# Side-chain changes in a minibinder against a cupin barrel protein

The target was Cupin 2 conserved barrel domain protein from the Terrabacteria group.

Target sequence: MSEIISLTDIEYLDKINKKLVFDNEQSSLTLLSFKAGVERSLHCDEKDEVAQIIEGLADITVGDKVYRLKAGEMIVMPAKILHGLKAVEDTKMLLLRPKHIH

Starting binder: MELAEEIAKILEKVEKKYKDKSFETFRRAMINSLNKIAKEKKIDDPEDLEIISAVKYMLFKAKSKDKLKNIIKAMVFHFSSNQ

The predicted pose of the binder on its target:
Amino acid sequence: MSEIISLTDIEYLDKINKKLVFDNEQSSLTLLSFKAGVERSLHCDEKDEVAQIIEGLADITVGDKVYRLKAGEMIVMPAKILHGLKAVEDTKMLLLRPKHIH
Amino acid sequence: MELAEEIAKILEKVEKKYKDKSFETFRRAMINSLNKIAKEKKIDDPEDLEIISAVKYMLFKAKSKDKLKNIIKAMVFHFSSNQ
């Protein structure tokens, strides 16, 4: 059953807040919020991930570079490459994660 | 201290010591320091092992000293104050 999902319907907390948009065998799409100064630790995944900024401003580290992204911008975080995020302003973001299916 | 932050600090020390060495010697020193961390801390957590593997992967793909230095810069930036 399909329904309308608001991409701004997520509260800012003192930590990363997450709201699952969908989750199936191929991928998940998560809405996240970060108050200014909140961070996502450097980590990696086996598959490419995609981050799209809905509102706000964030510094995203991908490998050997740092990218400052604003609302409407997106970045691919390649498989096996370290990435992380530091919120410069209160930020809402979509995160698309593929899953491993054997 | 997070493992990635500890790695960033150790790689900064390796850079200071090996900056005037060849690319291959510099890269090898960085890889050796990661192997040493993994052994000394007896790292067996899957998430931590992925971090170590990711840094090694980036070091193996690097084709210049500048790329090696930029990896260190980006990791260090992540742990700097957000101003």
């Amino acid at each position: 059953m399909s329904e309308i999902i608001s991409l701004t319907d997520i509260e800012y907390l003192d930590k990363i807040n997450k709201k699952l948009v969908f989750d199936n065998e191929q991928s998940s799409l998560t809405l996240l919020s970060f108050k200014a100064g909140v961070e996502r630790s450097l980590h990696c995944d086996e598959k490419d991930e995609v981050a799209q900024i809905i509102e706000g401003l964030a510094d995203i580290t991908v490998g050997d570079k740092v990218y400052r992204l604003k609302a409407g911008e997106m970045i691919v975080m390649p498989a096996k490459i370290l990435h992380g995020l530091k919120a410069v302003e209160d930020t809402k973001m979509l995160l698309l994660r593929p899953k491993h299916i054997h | 201290m997070e493992l990635a932050e500890e790695i960033a600090k150790i790689l900064e020390k390796v850079e200071k010591k090996y900056k005037d060495k060849s690319f291959e010697t510099f890269r090898r020193a960085m890889i050796n320091s990661l192997n040493k961390i993994a052994k000394e801390k007896k790292i067996d957590d899957p998430e931590d092992l992925e971090i170590i593997s990711a840094v090694k992967y980036m070091l193996f793909k690097a084709k210049s000293k500048d790329k090696l230095k930029n990896i260190i810069k980006a990791m260090v930036f992540h742990f700097s104050s957000n101003q």

All structures and effects on binding described here were computed, and none was measured.

## Helix 4 at target Asp64 and Leu42

Round 1 made the change Lys67Asp in the binder, where the lysine had packed against target Asp64 and formed a salt bridge with it. The predicted loss was large, and no reliable bound arrangement emerged. Replacing an attractive charge pair with neighbouring carboxylates was the likely cause.

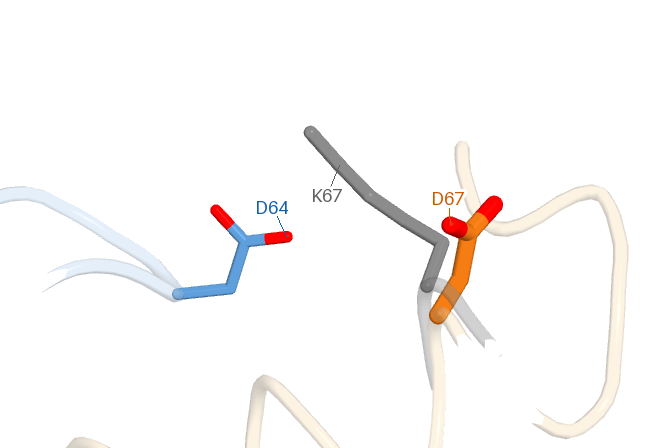
Lys67Asp beside target Asp64, with the old side chain in gray, the new one in orange and the target in blue. In every panel, a dashed line is a polar contact in that particular model; some don't hold up in repeat predictions, and the text doesn't count them.

Round 2 tried Phe79Tyr at a ring that rested on target Leu42. The modelled interaction got stronger, and this became the parent sequence. Tyrosine kept the Leu42 contact, while binder Ala4 lost its own. A hydroxyl may suit this spot, but no new hydrogen bond appeared to explain the gain.

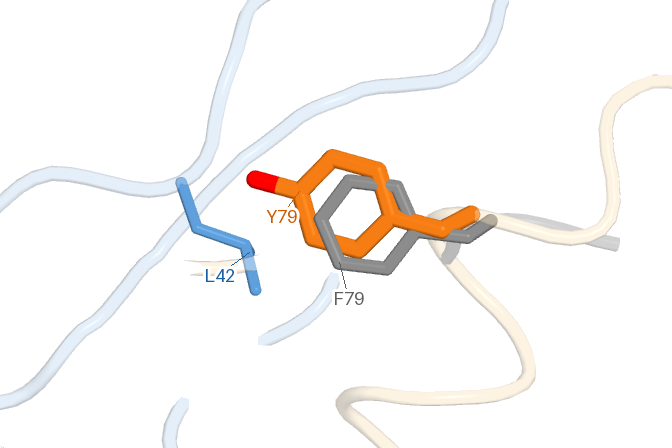
Phe79Tyr next to target Leu42.

## Helix 3 and the surface around target Leu82 and Gly84

Round 3 introduced Ser53Glu, at a helix 3 position with no stable target contact. Predicted binding was essentially unchanged. Glutamate found no partner either, which probably explained the tolerance, although binder Asn82 picked up a hydrogen bond to target Lys86. Serine stayed.

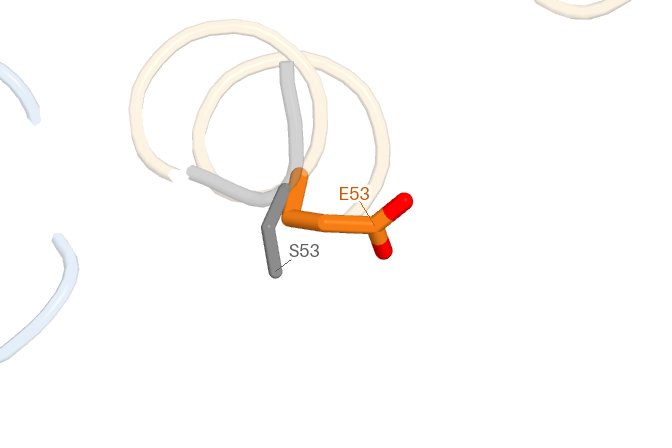
Ser53Glu, with no target residue near enough to draw.

In round 4, Met58Gly removed a side chain that lay against target Gly63, Ile81 and Leu82. The variant came out behind in the prediction and was dropped. Glycine made no lasting contact, suggesting that this position needed a side chain able to reach the target.

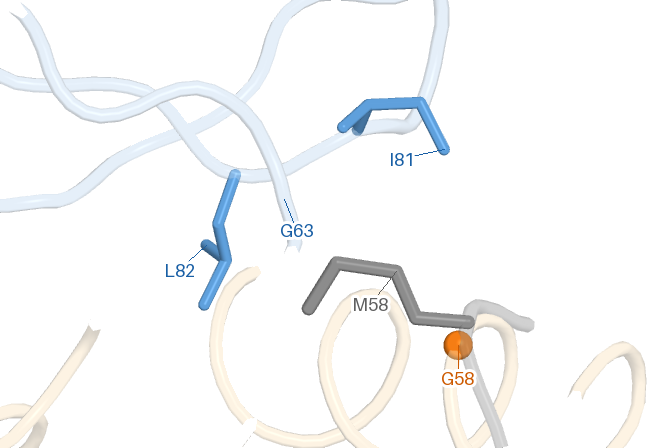
Met58Gly with target Gly63, Ile81 and Leu82.

Round 5 tested His78Phe. The histidine had hydrogen-bonded to the backbone of target Arg40 and packed on Leu42, Gly84 and Leu85. The variant scored about level with the parent sequence, which was retained. Phenylalanine gave up the Arg40 bond but also touched target Ser41 and Lys86, so broader packing may have offset the missing polar contact.

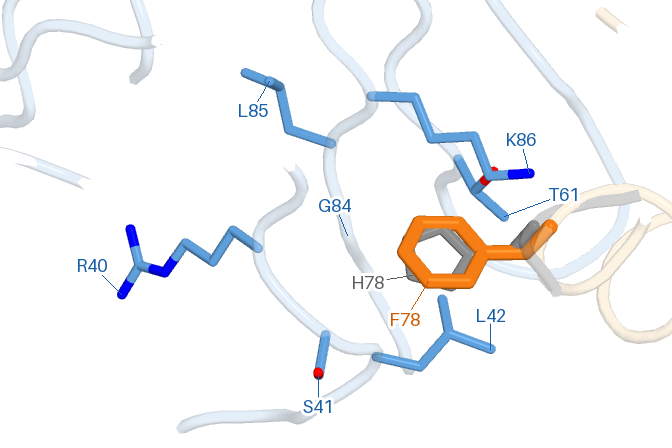
His78Phe among target Arg40, Ser41, Leu42, Gly84, Leu85 and Lys86.

Round 6 brought Ala54Val, enlarging a residue that sat against target Cys44 and Leu82. Predicted binding was reduced, so alanine stayed. Valine additionally reached target Lys80 and Ile81, but binder Val55 lost Leu82, and binder Tyr57 and Met58 lost Ile81. The branched side chain probably propped its neighbours away from the surface.

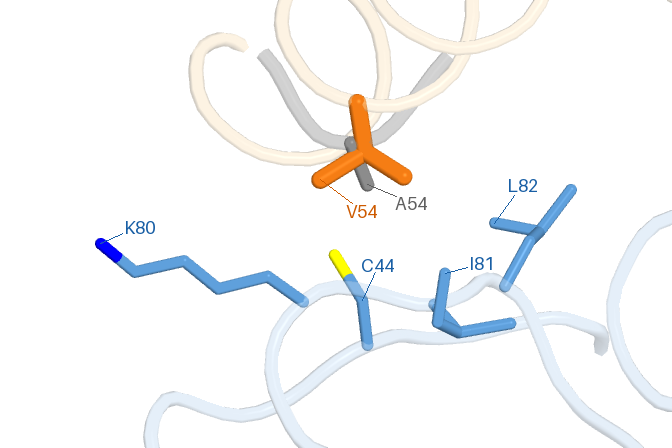
Ala54Val facing target Cys44, Lys80, Ile81 and Leu82.

## The binder's ends and the interface rim

Round 7 made Ser81Met in the binder's C-terminal loop, where serine only grazed target Lys86. The modelled interaction got weaker, and the change was discarded. Methionine had no consistent contact, and the backbone hydrogen bond from binder Phe77 to Lys86 disappeared, perhaps because the loop shifted.

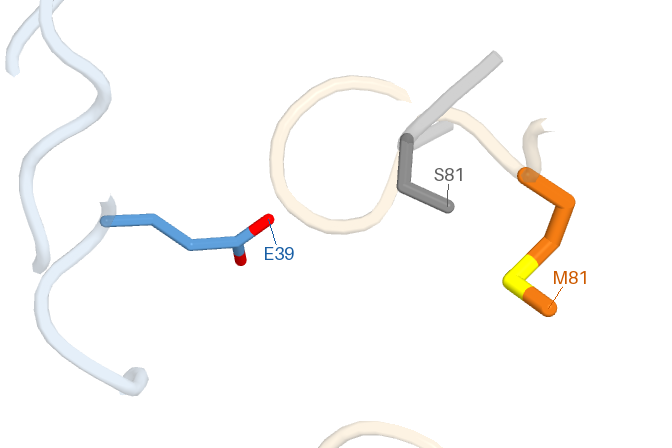
Ser81Met near target Glu39.

Round 8 applied Tyr57Glu to a ring lying against target Lys80 and Ile81. This gave a predicted loss and was not kept. Glutamate formed no salt bridge with the lysine or any other steady contact, while binder Ala54 and Met58 also lost packing. The broad ring had apparently helped seat helix 3.

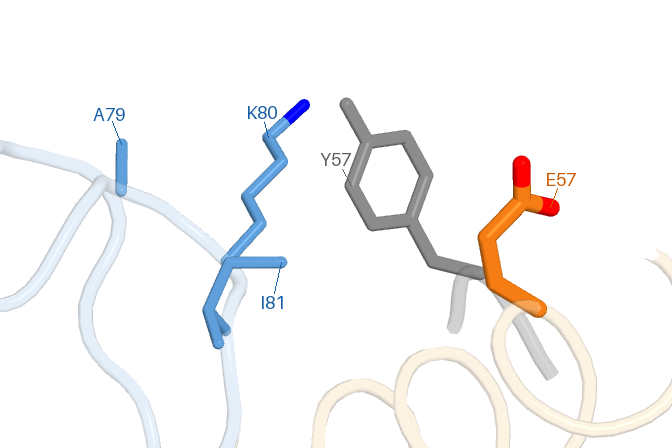
Tyr57Glu beside target Ala79, Lys80 and Ile81.

Round 9 tried Glu2Met near the binder's N terminus, where glutamate hydrogen-bonded to target Ser41. The prediction hardly moved, and the parent sequence stood. Methionine packed on Ser41 while binder Tyr79 gained a hydrogen bond to it, plausibly an even trade.

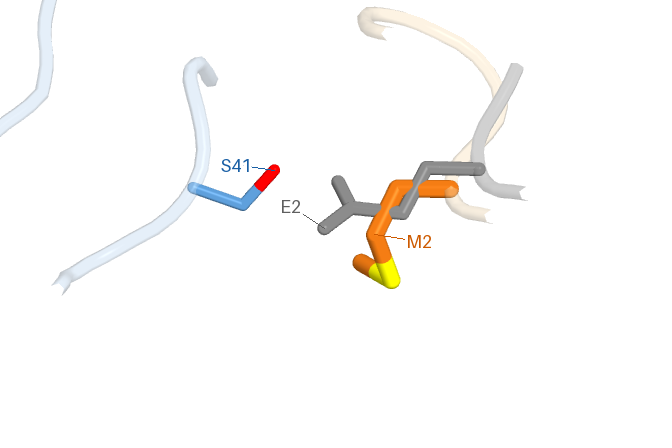
Glu2Met at target Ser41.

Round 10 tested Ser80Leu, at a binder loop residue with a backbone hydrogen bond to target Lys86. It scored below the parent sequence and was set aside. Leucine held no steady contact. A backbone bond still depends on local shape, which the bulkier side chain may have disturbed.

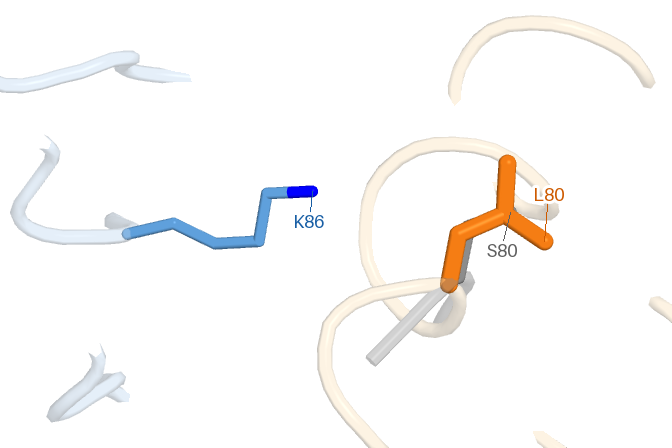
Ser80Leu near target Lys86.

Round 11 combined Lys67Glu/Asn70Ser/Phe77Tyr. Binder Lys67 and Asn70 had both packed on target Asp64, the lysine also forming its salt bridge. Phe77 had touched target Asp59 and Val66 and made a backbone hydrogen bond to Lys86. The set came out behind in the prediction, and none of it was carried forward.

Glu67 lost contact, Ser70 only brushed Asp64, and helix 3 shed some packing, while Tyr77 added a hydrogen bond to Asp59. Given round 1, the charge reversal was the leading suspect, but the individual effects could not be separated.

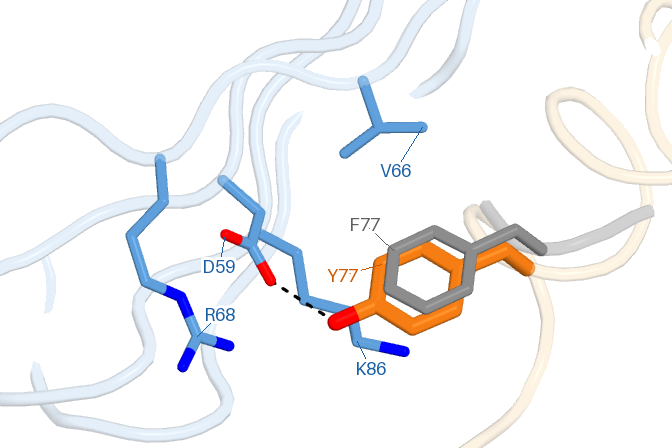
Phe77Tyr with target Asp59, Val66, Arg68 and Lys86.

## The target's loops and the strand around Lys86

Round 12 joined Glu2Pro/Ala54Gly/Met58Gln. Binder Glu2 had hydrogen-bonded to target Ser41, Ala54 had touched Cys44 and Leu82, and Met58 had lain against Gly63, Ile81 and Leu82. Predicted binding was improved, and all three changes entered the parent sequence.

Pro2 and Gly54 made only glancing contacts, whereas Gln58 packed on Ile81 and hydrogen-bonded to the Leu82 backbone. Binder Tyr79 gained a hydrogen bond to Ser41 and Ala4 regained Leu42, though Met75 lost Leu82 and Glu50 came close to target Asp45. Less bulk at 54 may have let glutamine reach the backbone, but no single change could be credited.

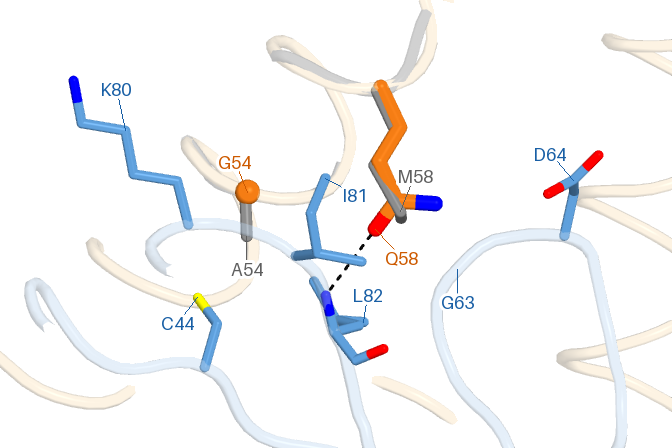
Met58Gln and Ala54Gly with target Cys44, Gly63, Asp64, Lys80, Ile81 and Leu82.

Round 13 made Ser80Arg, with the serine now only lightly touching target Lys86. The modelled interaction got much weaker, so serine remained. Arginine found no stable partner. As with leucine, size may have been the problem, possibly compounded by a positive charge near Lys86, though the contacts alone did not explain so large a drop.

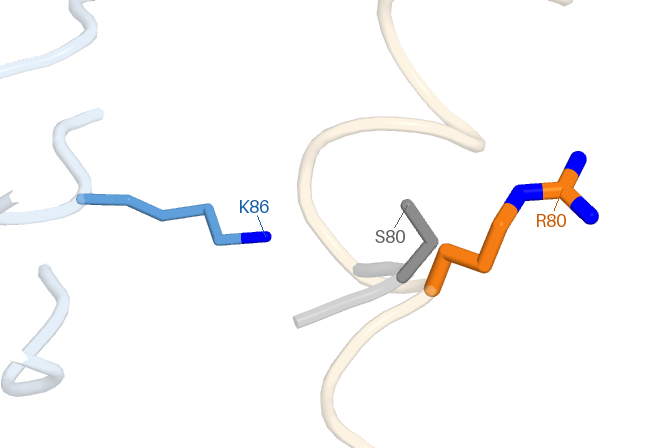
Ser80Arg near target Lys86.

In round 14, Gln58Asn shortened the residue that packed on target Ile81 and bonded to the Leu82 backbone. The variant scored far below the parent sequence and was dropped. Asparagine lost both contacts and bonded to the target Lys80 backbone instead, while binder Phe77 lost its bond to Lys86. As glycine had suggested, reach seemed to matter here, and a shorter amide may have shifted the whole binder.

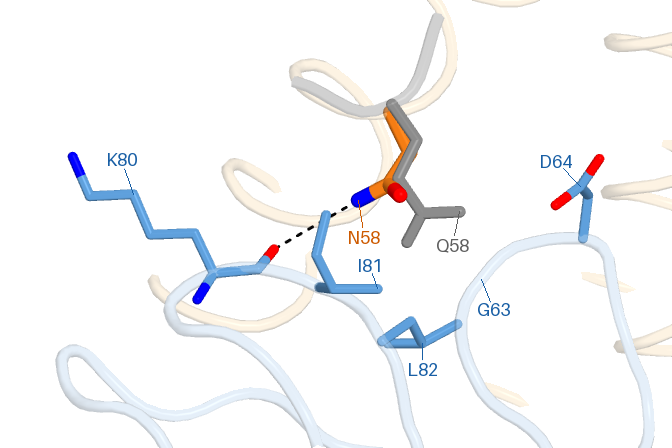
Gln58Asn with target Gly63, Asp64, Lys80, Ile81 and Leu82.

Round 15 tried Glu50Met, where the binder's carboxylate sat close to target Asp45 and Glu46. The result was a predicted gain, making this the parent sequence. Methionine packed along target Cys44, Asp45 and Glu46. It probably both relieved charge repulsion and supplied a flexible surface for the loop to rest against.

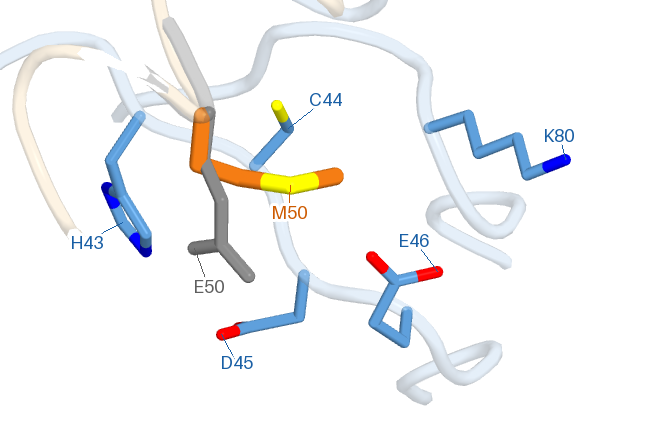
Glu50Met along target His43, Cys44, Asp45 and Glu46.

Round 16 applied His78Phe to this parent sequence. Histidine still bonded to the target Arg40 backbone, packed on Leu42, Gly84 and Leu85, and had a backbone hydrogen bond to Lys86. Predicted binding was reduced, and histidine stayed.

Phenylalanine made the same contacts as in round 5, but now binder Ile71 lost target Asp64, Phe77 lost Val66, and Ser80 lost its backbone bond to Lys86. The revised interface apparently accommodated the ring less well, so a neutral result in one background did not transfer to another.

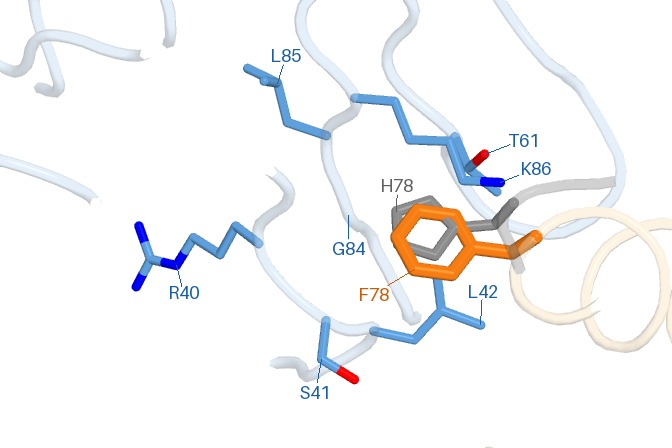
His78Phe in the later parent sequence, among target Arg40, Ser41, Leu42, Gly84, Leu85 and Lys86.

## The interface as a whole

The best design came from round 15 and carried Glu2Pro/Glu50Met/Ala54Gly/Met58Gln/Phe79Tyr. It came out far ahead of the starting binder in the prediction, with a confidently modelled interface.

Final binder: MPLAEEIAKILEKVEKKYKDKSFETFRRAMINSLNKIAKEKKIDDPEDLMIISGVKYQLFKAKSKDKLKNIIKAMVFHYSSNQ

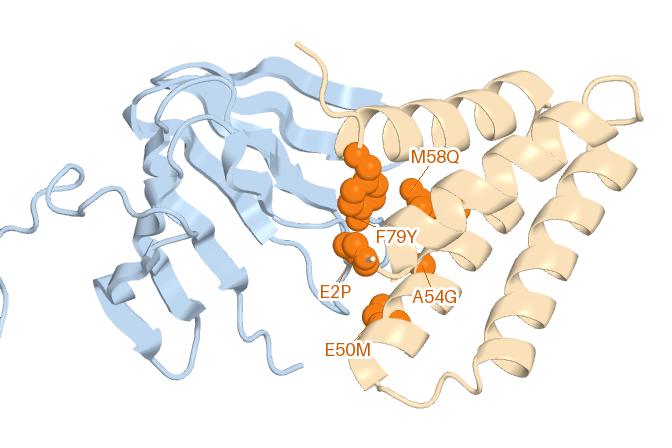
The final complex, with the target in pale blue, the binder in pale orange and the changed side chains as orange spheres.

On binder helix 4, the predictions favored a positive Lys67 opposite target Asp64, with Asn70, Ile71 and Ala74 packed around it. They also favored aromatic residues at the helix end: Phe77 on target Val66, His78 bonding to the Arg40 backbone, and Tyr79 on Leu42, where it ultimately hydrogen-bonded to Ser41 and the Leu42 backbone. Small serines at binder positions 80 and 81 appeared to suit the backbone bonds to target Lys86.

On helix 3, they favored uncharged Met50 against the target's acidic loop, little bulk at 54, and Tyr57 against target Lys80 and Ile81. Position 58 did best with a long side chain such as glutamine, which kept its Ile81 packing in the final model, although its Leu82 hydrogen bond was no longer evident.

The features to avoid, according to the predictions, were acidic residues at binder positions 50, 57 and 67, branching at 54, short side chains at 58, bulk at 80 and 81, and phenylalanine at 78 in the final background.